The surface this nanobody covers on its target, a cytidine deaminase from Alphaproteobacteria, is built mostly from strands and loops, with a small share from helices. It mixes nonpolar side chains with charged ones, so a binder has both shape and chemistry to match. Nothing here is measured: every structure and outcome comes from a computational prediction.

Target sequence: MNDFLAELFDRAKQARGRAHAPYSRFPVGAALRAASGAVYAGANVENAAYPLGICAETSAIAAMVAGGDREILEILVLGPKRIAPCGACRQRMSEFAKGLVVVYLADESGNCSRHALSELLPHAFGPEALNGNADVEKC

Starting nanobody sequence: EVQLVESGGGLVQPGRSLTLSCAASGFTVEDNRMGWYRQAPGKQRELVAAIRYDVTYYADSVKGRFTISRDNAKNSIYLQMNSLRPEDTALYYCAAYVFSGRTEKYWGQGTQVTVSS

Predicted starting complex, target first:
């Protein structure tokens, strides 16, 4: 594990240790590196009203935006076992993607796999879909 | 000193193939995010393909036709461009995000690709 990936892992591990996951008992941490080089981390925050839960990736993105950054280069997601981000979190990451975003899926032992965000969310809904210039195709 | 030197551009007919090369010095291509961008006259520079480790990205307009690759021994990246179209005509740039305590972005000088009958 190189120094940059190790930093993401350590930050995700620290955040995971603070997760609020009483319902699933599945704490998740995430850490992302913005284009500035800054690292932001977050943990999942469950809610008794399950649809109101916030994934670790969303928490990390919120920290990034509050920190003044708007572009994700890479993000690591750490759980008790390797698990892919949910569809909503993939879409939220894509809002701040300007090309290759590397998604690391890690477990507690430090095993991880690498994926392009574009592989995890092909045909993402993007800001250009809101500009009125998007082609309309008959379904 | 970081340097990126592109080569391999030229004039080709539609449907033909071309391979671009980018030789890097001052950093290791394996450890850093590398990419190919292009800029047609009067248009904004756009990302075409990128690579880091074993992970790749392609713009939709080139997916299935272009392949980015890396040769760590030669400290170089390549862009294999197949089934070329007139709309692929552009100045192609090699670029790197180099992580050396902060993130810095570097550009090559560009190599022209012209697709015309």
């Amino acid at each position: 594990m190189n120094d940059f990936l190790a930093e993401l892992f350590d930050r995700a591990k620290q955040a995971r240790g603070r997760a609020h996951a009483p319902y699933s008992r599945f704490p998740v941490g995430a850490a992302l590196r913005a284009a500035s080089g800054a690292v932001y981390a977050g943990a999942n925050v469950e809610n008794a009203a399950y649809p109101l839960g916030i994934c670790a990736e969303t928490s990390a993105i919120a920290a990034m935006v509050a920190g003044g950054d708007r572009e994700i280069l890479e993000i690591l997601v750490l759980g008790p076992k390797r698990i892919a981000p949910c569809g909503a979190c993939r879409q939220r990451m894509s809002e701040f993607a300007k090309g290759l975003v590397v998604v690391y899926l890690a477990d507690e032992s430090g095993n991880c796999s690498r994926h392009a965000l574009s592989e995890l969310l092909p045909h993402a809904f993007g800001p250009e879909a809101l500009n009125g210039n998007a082609d309309v195709e008959k379904c | 000193e970081v340097q990126l030197v592109e080569s391999g551009g030229g004039l080709v007919q539609p449907g033909r193939s071309l391979t671009l090369s980018c030789a890097a010095s001052g950093f290791t291509v394996e450890d850093n995010r590398m990419g190919w961008y292009r800029q047609a006259p009067g248009k904004q520079r756009e990302l075409v393909a990128a690579i880091r480790y074993d992970v790749t990205y392609y713009a939709d307009s080139v997916k299935g036709r272009f392949t980015i690759s890396r040769d760590n021994a030669k400290n170089s990246i390549y862009l294999q461009m197949n089934s070329l179209r007139p709309e692929d005509t552009a100045l192609y740039y090699c670029a790197a995000y180099v992580f050396s305590g902060r993130t810095e972005k570097y550009w090559g000088q560009g190599t022209q690709v012209t697709v015309s009958s």

Residues are numbered sequentially along each chain, without an antibody numbering scheme. In the starting model, much of the contact comes from the binder's CDR2 loop. Its Ala50 rests on target Leu100, its Tyr57 on target Gly99 and Leu100, and its Val55 on a patch around target Val102. Binder Tyr53 lies against target Arg114 and hydrogen-bonds to target Asn2, while binder Arg52 and Asp54 form salt bridges with target Glu74 and Arg114, respectively.

The binder's framework contributes Leu47, against target Gly99. From CDR3, Tyr97 meets target Leu73, and Phe99 meets target Phe4, Arg33 and Leu73. Each mutant carries one swap in the binder and is compared with the best design so far.

Going by the prediction, V55L leaves the binder holding the target far more tightly. Valine at this CDR2 position contacts target Leu100, Val102, Arg114, His115 and Ala116, and leucine keeps all but Leu100. Nearby, binder Tyr53 trades its hydrogen bond to target Asn2 for one to Tyr104 and settles against Val102. The longer nonpolar side chain may fit these strands better and help seat the tyrosine. The swap is carried forward.

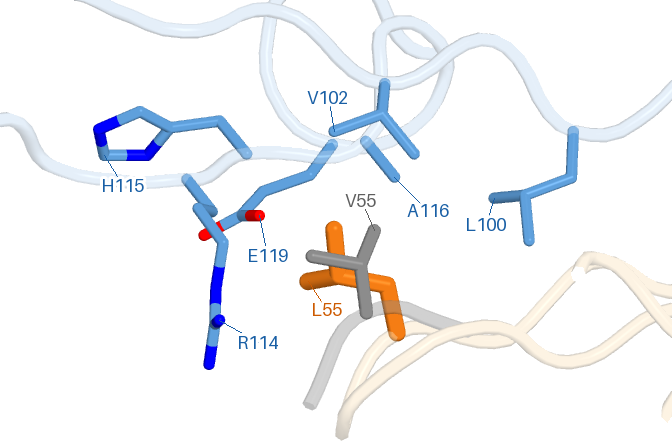
V55L, with the old side chain in gray, the new one in orange, and target Leu100, Val102, Arg114, His115, Ala116 and Glu119 in blue. Here and below, any dashes link polar atoms that lie close in one sampled model; a bond that most other predictions lack is treated as absent in the text.

The T103V mutant looks like an improvement in the model. In CDR3, threonine only skims target Arg33, Ala35, Ser36, Gly37 and Leu73, whereas valine sits firmly against target Arg33 and Gly37. The side chains are nearly the same size, so replacing a hydroxyl with a methyl plausibly allows close contact without the cost of burying a polar group. Val103 joins Leu55 in the best design so far.

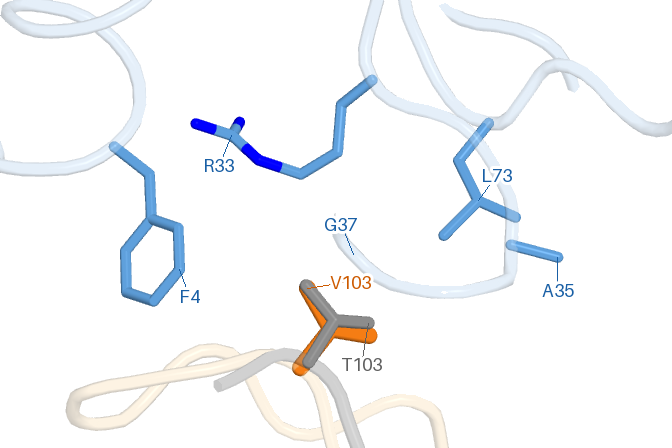
T103V beside target Phe4, Arg33, Ala35, Gly37 and Leu73.

Model output for T56R: essentially unaltered binding. This CDR2 threonine grazes target Leu100, Ala116 and Ser118, and arginine merely brushes Leu100 and Ser118. The new charge finds no partner on the target, and Thr56 stays.

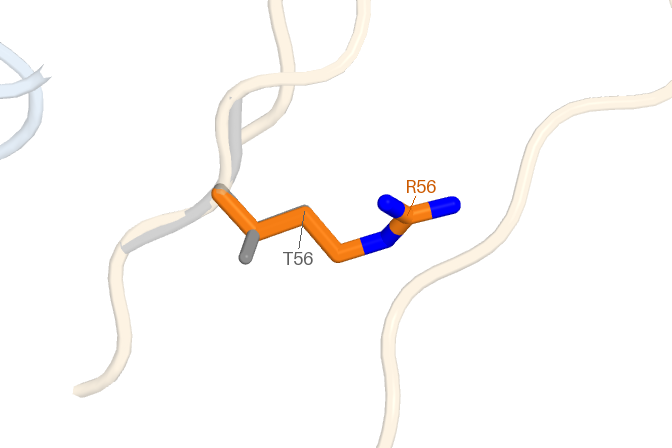
T56R, with no target residue near enough to draw.

Swap in I51V and the binder is predicted to bind much like the best design so far. Either CDR2 side chain has only glancing contact with target Leu100, so trimming a carbon seems to cost little. Ile51 is retained.

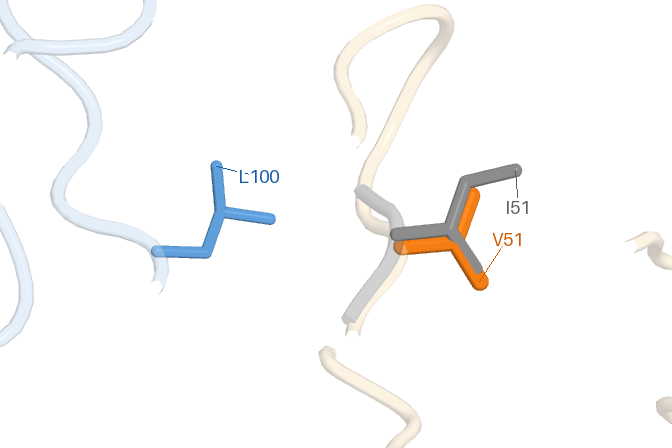
I51V beside target Leu100.

Introducing Y53F keeps the computed affinity about where it is. Phenylalanine still lies against target Val102 and Arg114 but loses the contact with Tyr104, hydrogen bond included. This suggests that the hydroxyl contributes little, perhaps because water offers it much the same bond. The binder keeps Tyr53.

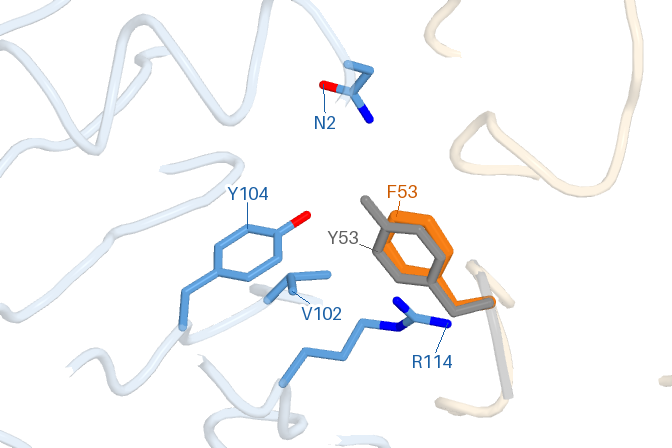
Y53F among target Asn2, Val102, Tyr104 and Arg114.

Y53M is expected to leave the binder holding the target far less tightly. Methionine keeps the contact with target Arg114 but loses Val102 and Tyr104. Binder Arg33 now leans on target Leu73 and hydrogen-bonds to its backbone, and binder Asp54 regains its original salt bridge to target Arg114, yet these do not compensate. Given that phenylalanine is tolerated, the flat aromatic ring is probably what matters. The swap is dropped.

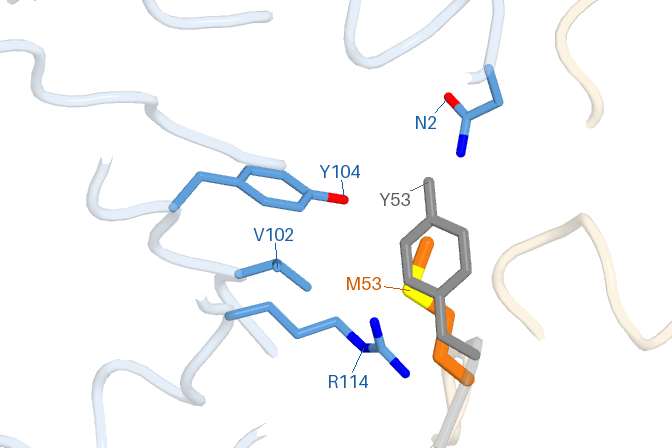
Y53M among target Asn2, Val102, Tyr104 and Arg114.

Honestly, the T56F mutant looks like a wash in the prediction. Phenylalanine skims target Leu100, Ala116 and Ser118 just as threonine does. Extra nonpolar surface generally helps only when it is buried, and here it appears not to be. Thr56 remains.

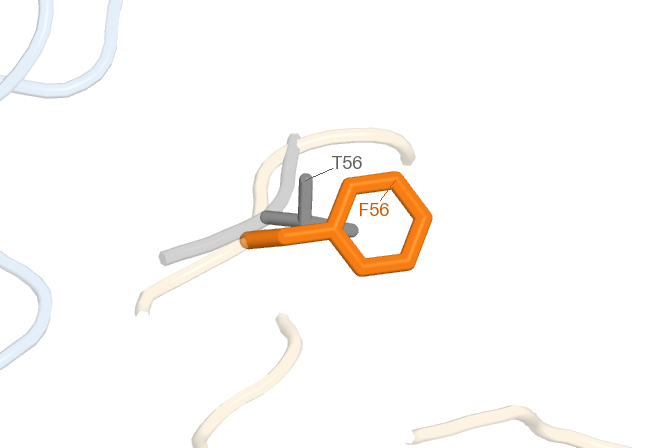
T56F, with no target residue within drawing distance.

Model output for L55R: severely impaired binding. Leucine nestles against target Val102, Arg114, His115 and Ala116, but the arginine mutant cannot be placed reliably, so its contacts are unknown. A long, positively charged side chain would plausibly be unwelcome on a partly nonpolar patch beside target Arg114. Leu55 stays.

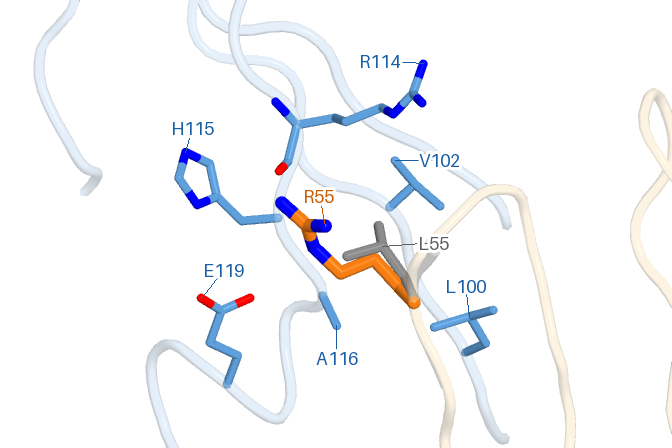
L55R laid onto the earlier design's pose, with target Leu100, Val102, Arg114, His115, Ala116 and Glu119.

Swap in G101M and predicted binding ends up about level. The CDR3 glycine lies at the fringe of target Phe4, and methionine, for all its length, makes no firmer contact. The best design so far is unchanged.

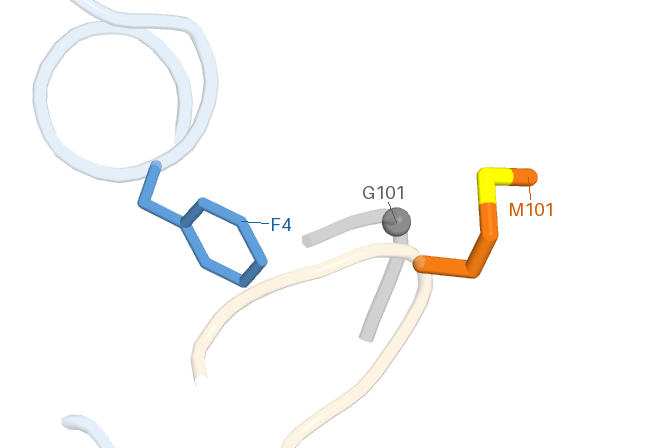
G101M near target Phe4.

Introducing R33W into the binder roughly preserves its modelled affinity. This CDR1 arginine only brushes target Glu71, Leu73, Lys98, Gly99 and Leu100, while tryptophan rests on Leu100 and hydrogen-bonds to its backbone. The contacts do not explain why this brings no gain, and the swap is set aside.

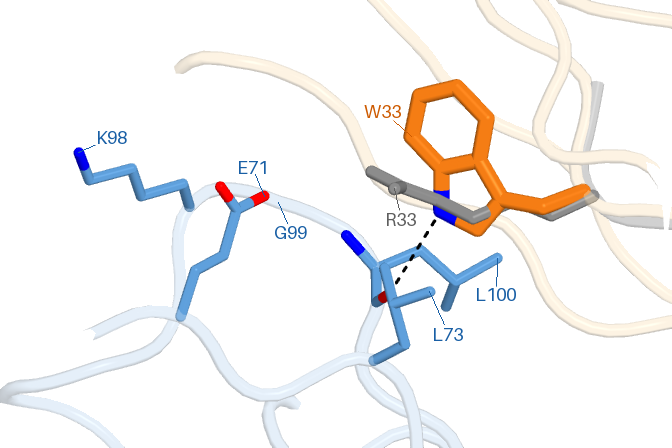
R33W beside target Glu71, Leu73, Lys98, Gly99 and Leu100.

S100A is predicted to leave the binder holding on about as tightly. Serine and alanine at this CDR3 position both just graze target Phe4, so the hydroxyl seems dispensable. The binder keeps Ser100.

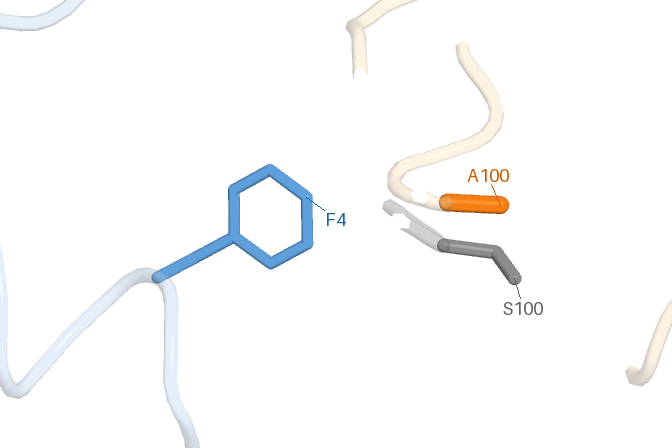
S100A near target Phe4.

The I51M mutant looks like a draw in the model. Methionine, like isoleucine, scarcely reaches target Leu100, and binder Ala50 loses its contact with that residue at no evident cost. Position 51 appears tolerant of modest nonpolar changes, and Ile51 stays.

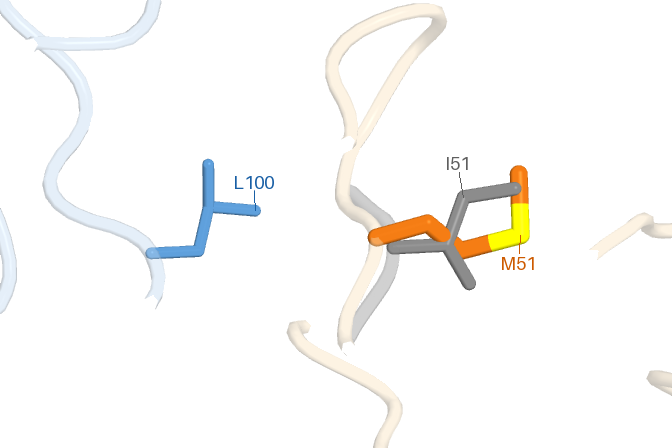
I51M beside target Leu100.

Model output for Y53Q: much weaker binding. Glutamine retains target Arg114 but gives up tyrosine's contacts with Val102 and Tyr104, and a renewed contact between binder Leu55 and target Leu100 does not make up for it. Polar and nonpolar flexible chains both fall short here, which strengthens the case for a ring. Tyr53 is kept.

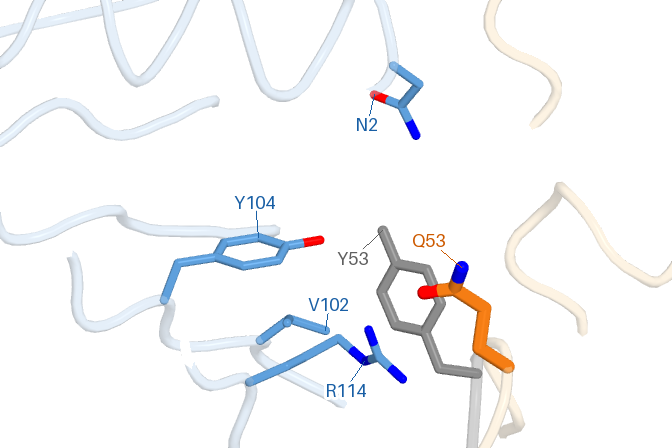
Y53Q among target Asn2, Val102, Tyr104 and Arg114.

Swap in G101W and the binder is expected to bind much as before. Glycine skims target Phe4, while tryptophan makes no consistent contact with the target, perhaps because it points into solvent. Gly101 remains.

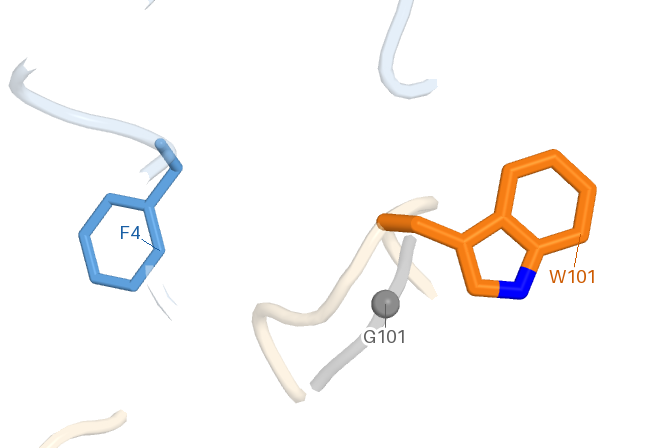
G101W with target Phe4.

Introducing A50Y sharply lowers the predicted affinity. Alanine sits against target Leu100; tyrosine reaches both Leu100 and Gly99, but binder Leu47 loses its own contact with target Gly99. The ring probably crowds a space suited to a methyl group. The binder keeps Ala50.

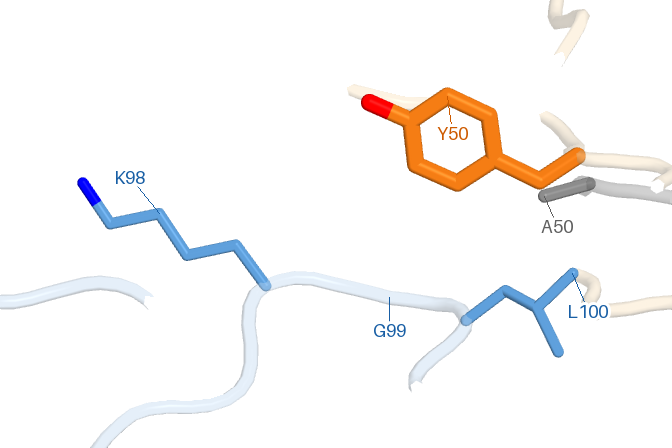
A50Y beside target Lys98, Gly99 and Leu100.

In the prediction, R33Q leaves the binder holding the target more tightly. In place of arginine's loose contacts, glutamine lies on target Leu100 and hydrogen-bonds to its backbone, and binder Val103 gains a contact with target Phe4. Tryptophan makes the same Leu100 contacts without benefit, so the hydrogen bond alone is unlikely to be the reason; the smaller glutamine may supply it with less crowding. The swap is carried forward.

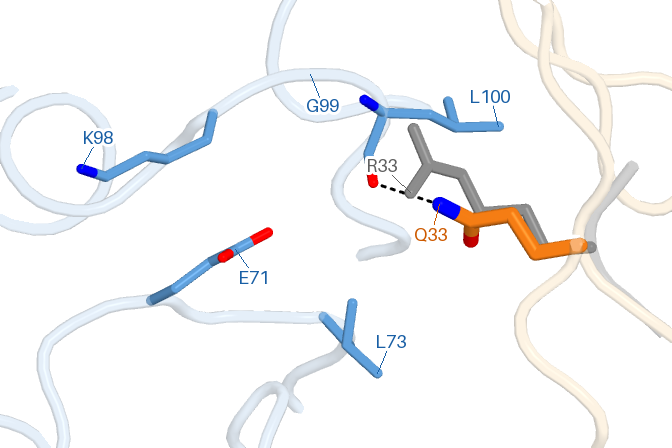
R33Q beside target Glu71, Leu73, Lys98, Gly99 and Leu100.

The V103W mutant looks like a step backward in the model. Valine now contacts target Phe4 and Gly37. Tryptophan keeps both, adds target Arg33, Ser36 and Leu73, and hydrogen-bonds to the backbone of Ala35, but binder Tyr53 loses its contact with target Val102. The extra bulk may shift the binder enough to disturb CDR2. Val103 stays.

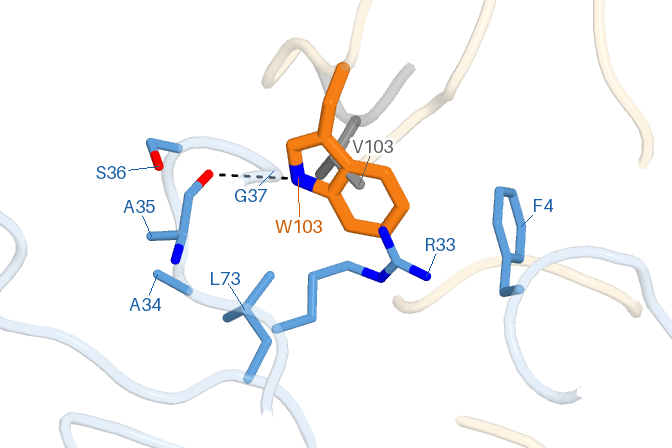
V103W among target Phe4, Arg33, Ala34, Ala35, Ser36, Gly37 and Leu73.

The best design overall carries V55L, T103V and R33Q. It is predicted to bind far better than the start, and its interface is modelled with confidence.

Final nanobody sequence: EVQLVESGGGLVQPGRSLTLSCAASGFTVEDNQMGWYRQAPGKQRELVAAIRYDLTYYADSVKGRFTISRDNAKNSIYLQMNSLRPEDTALYYCAAYVFSGRVEKYWGQGTQVTVSS

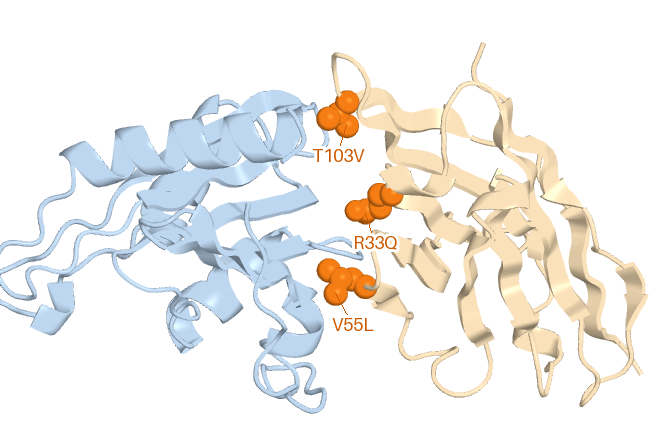
The final complex, with the target in pale blue, the binder in pale orange, and binder Gln33, Leu55 and Val103 as orange spheres.

On this target, the predictions favor a binder anchored through CDR2, with leucine at 55 and an aromatic ring at 53 covering target Val102 and Arg114. Around target Gly99 and Leu100, they favor a small residue at binder position 50 and glutamine at 33, alongside binder Leu47 and Tyr57. In CDR3, they prefer a compact nonpolar valine at 103, against target Phe4 and Gly37. Binder Arg52 pairs with target Glu74, binder Tyr97 meets target Ala35, Glu71 and Leu73, and binder Phe99 rests on target Phe4, though no mutant tests these three.

The swaps tried at binder positions 51, 56, 100 and 101, on the fringe of the interface, make little predicted difference. The changes to avoid are arginine at 55, loss of the ring at 53, and bulky aromatics at 50 or 103, even when they add contacts.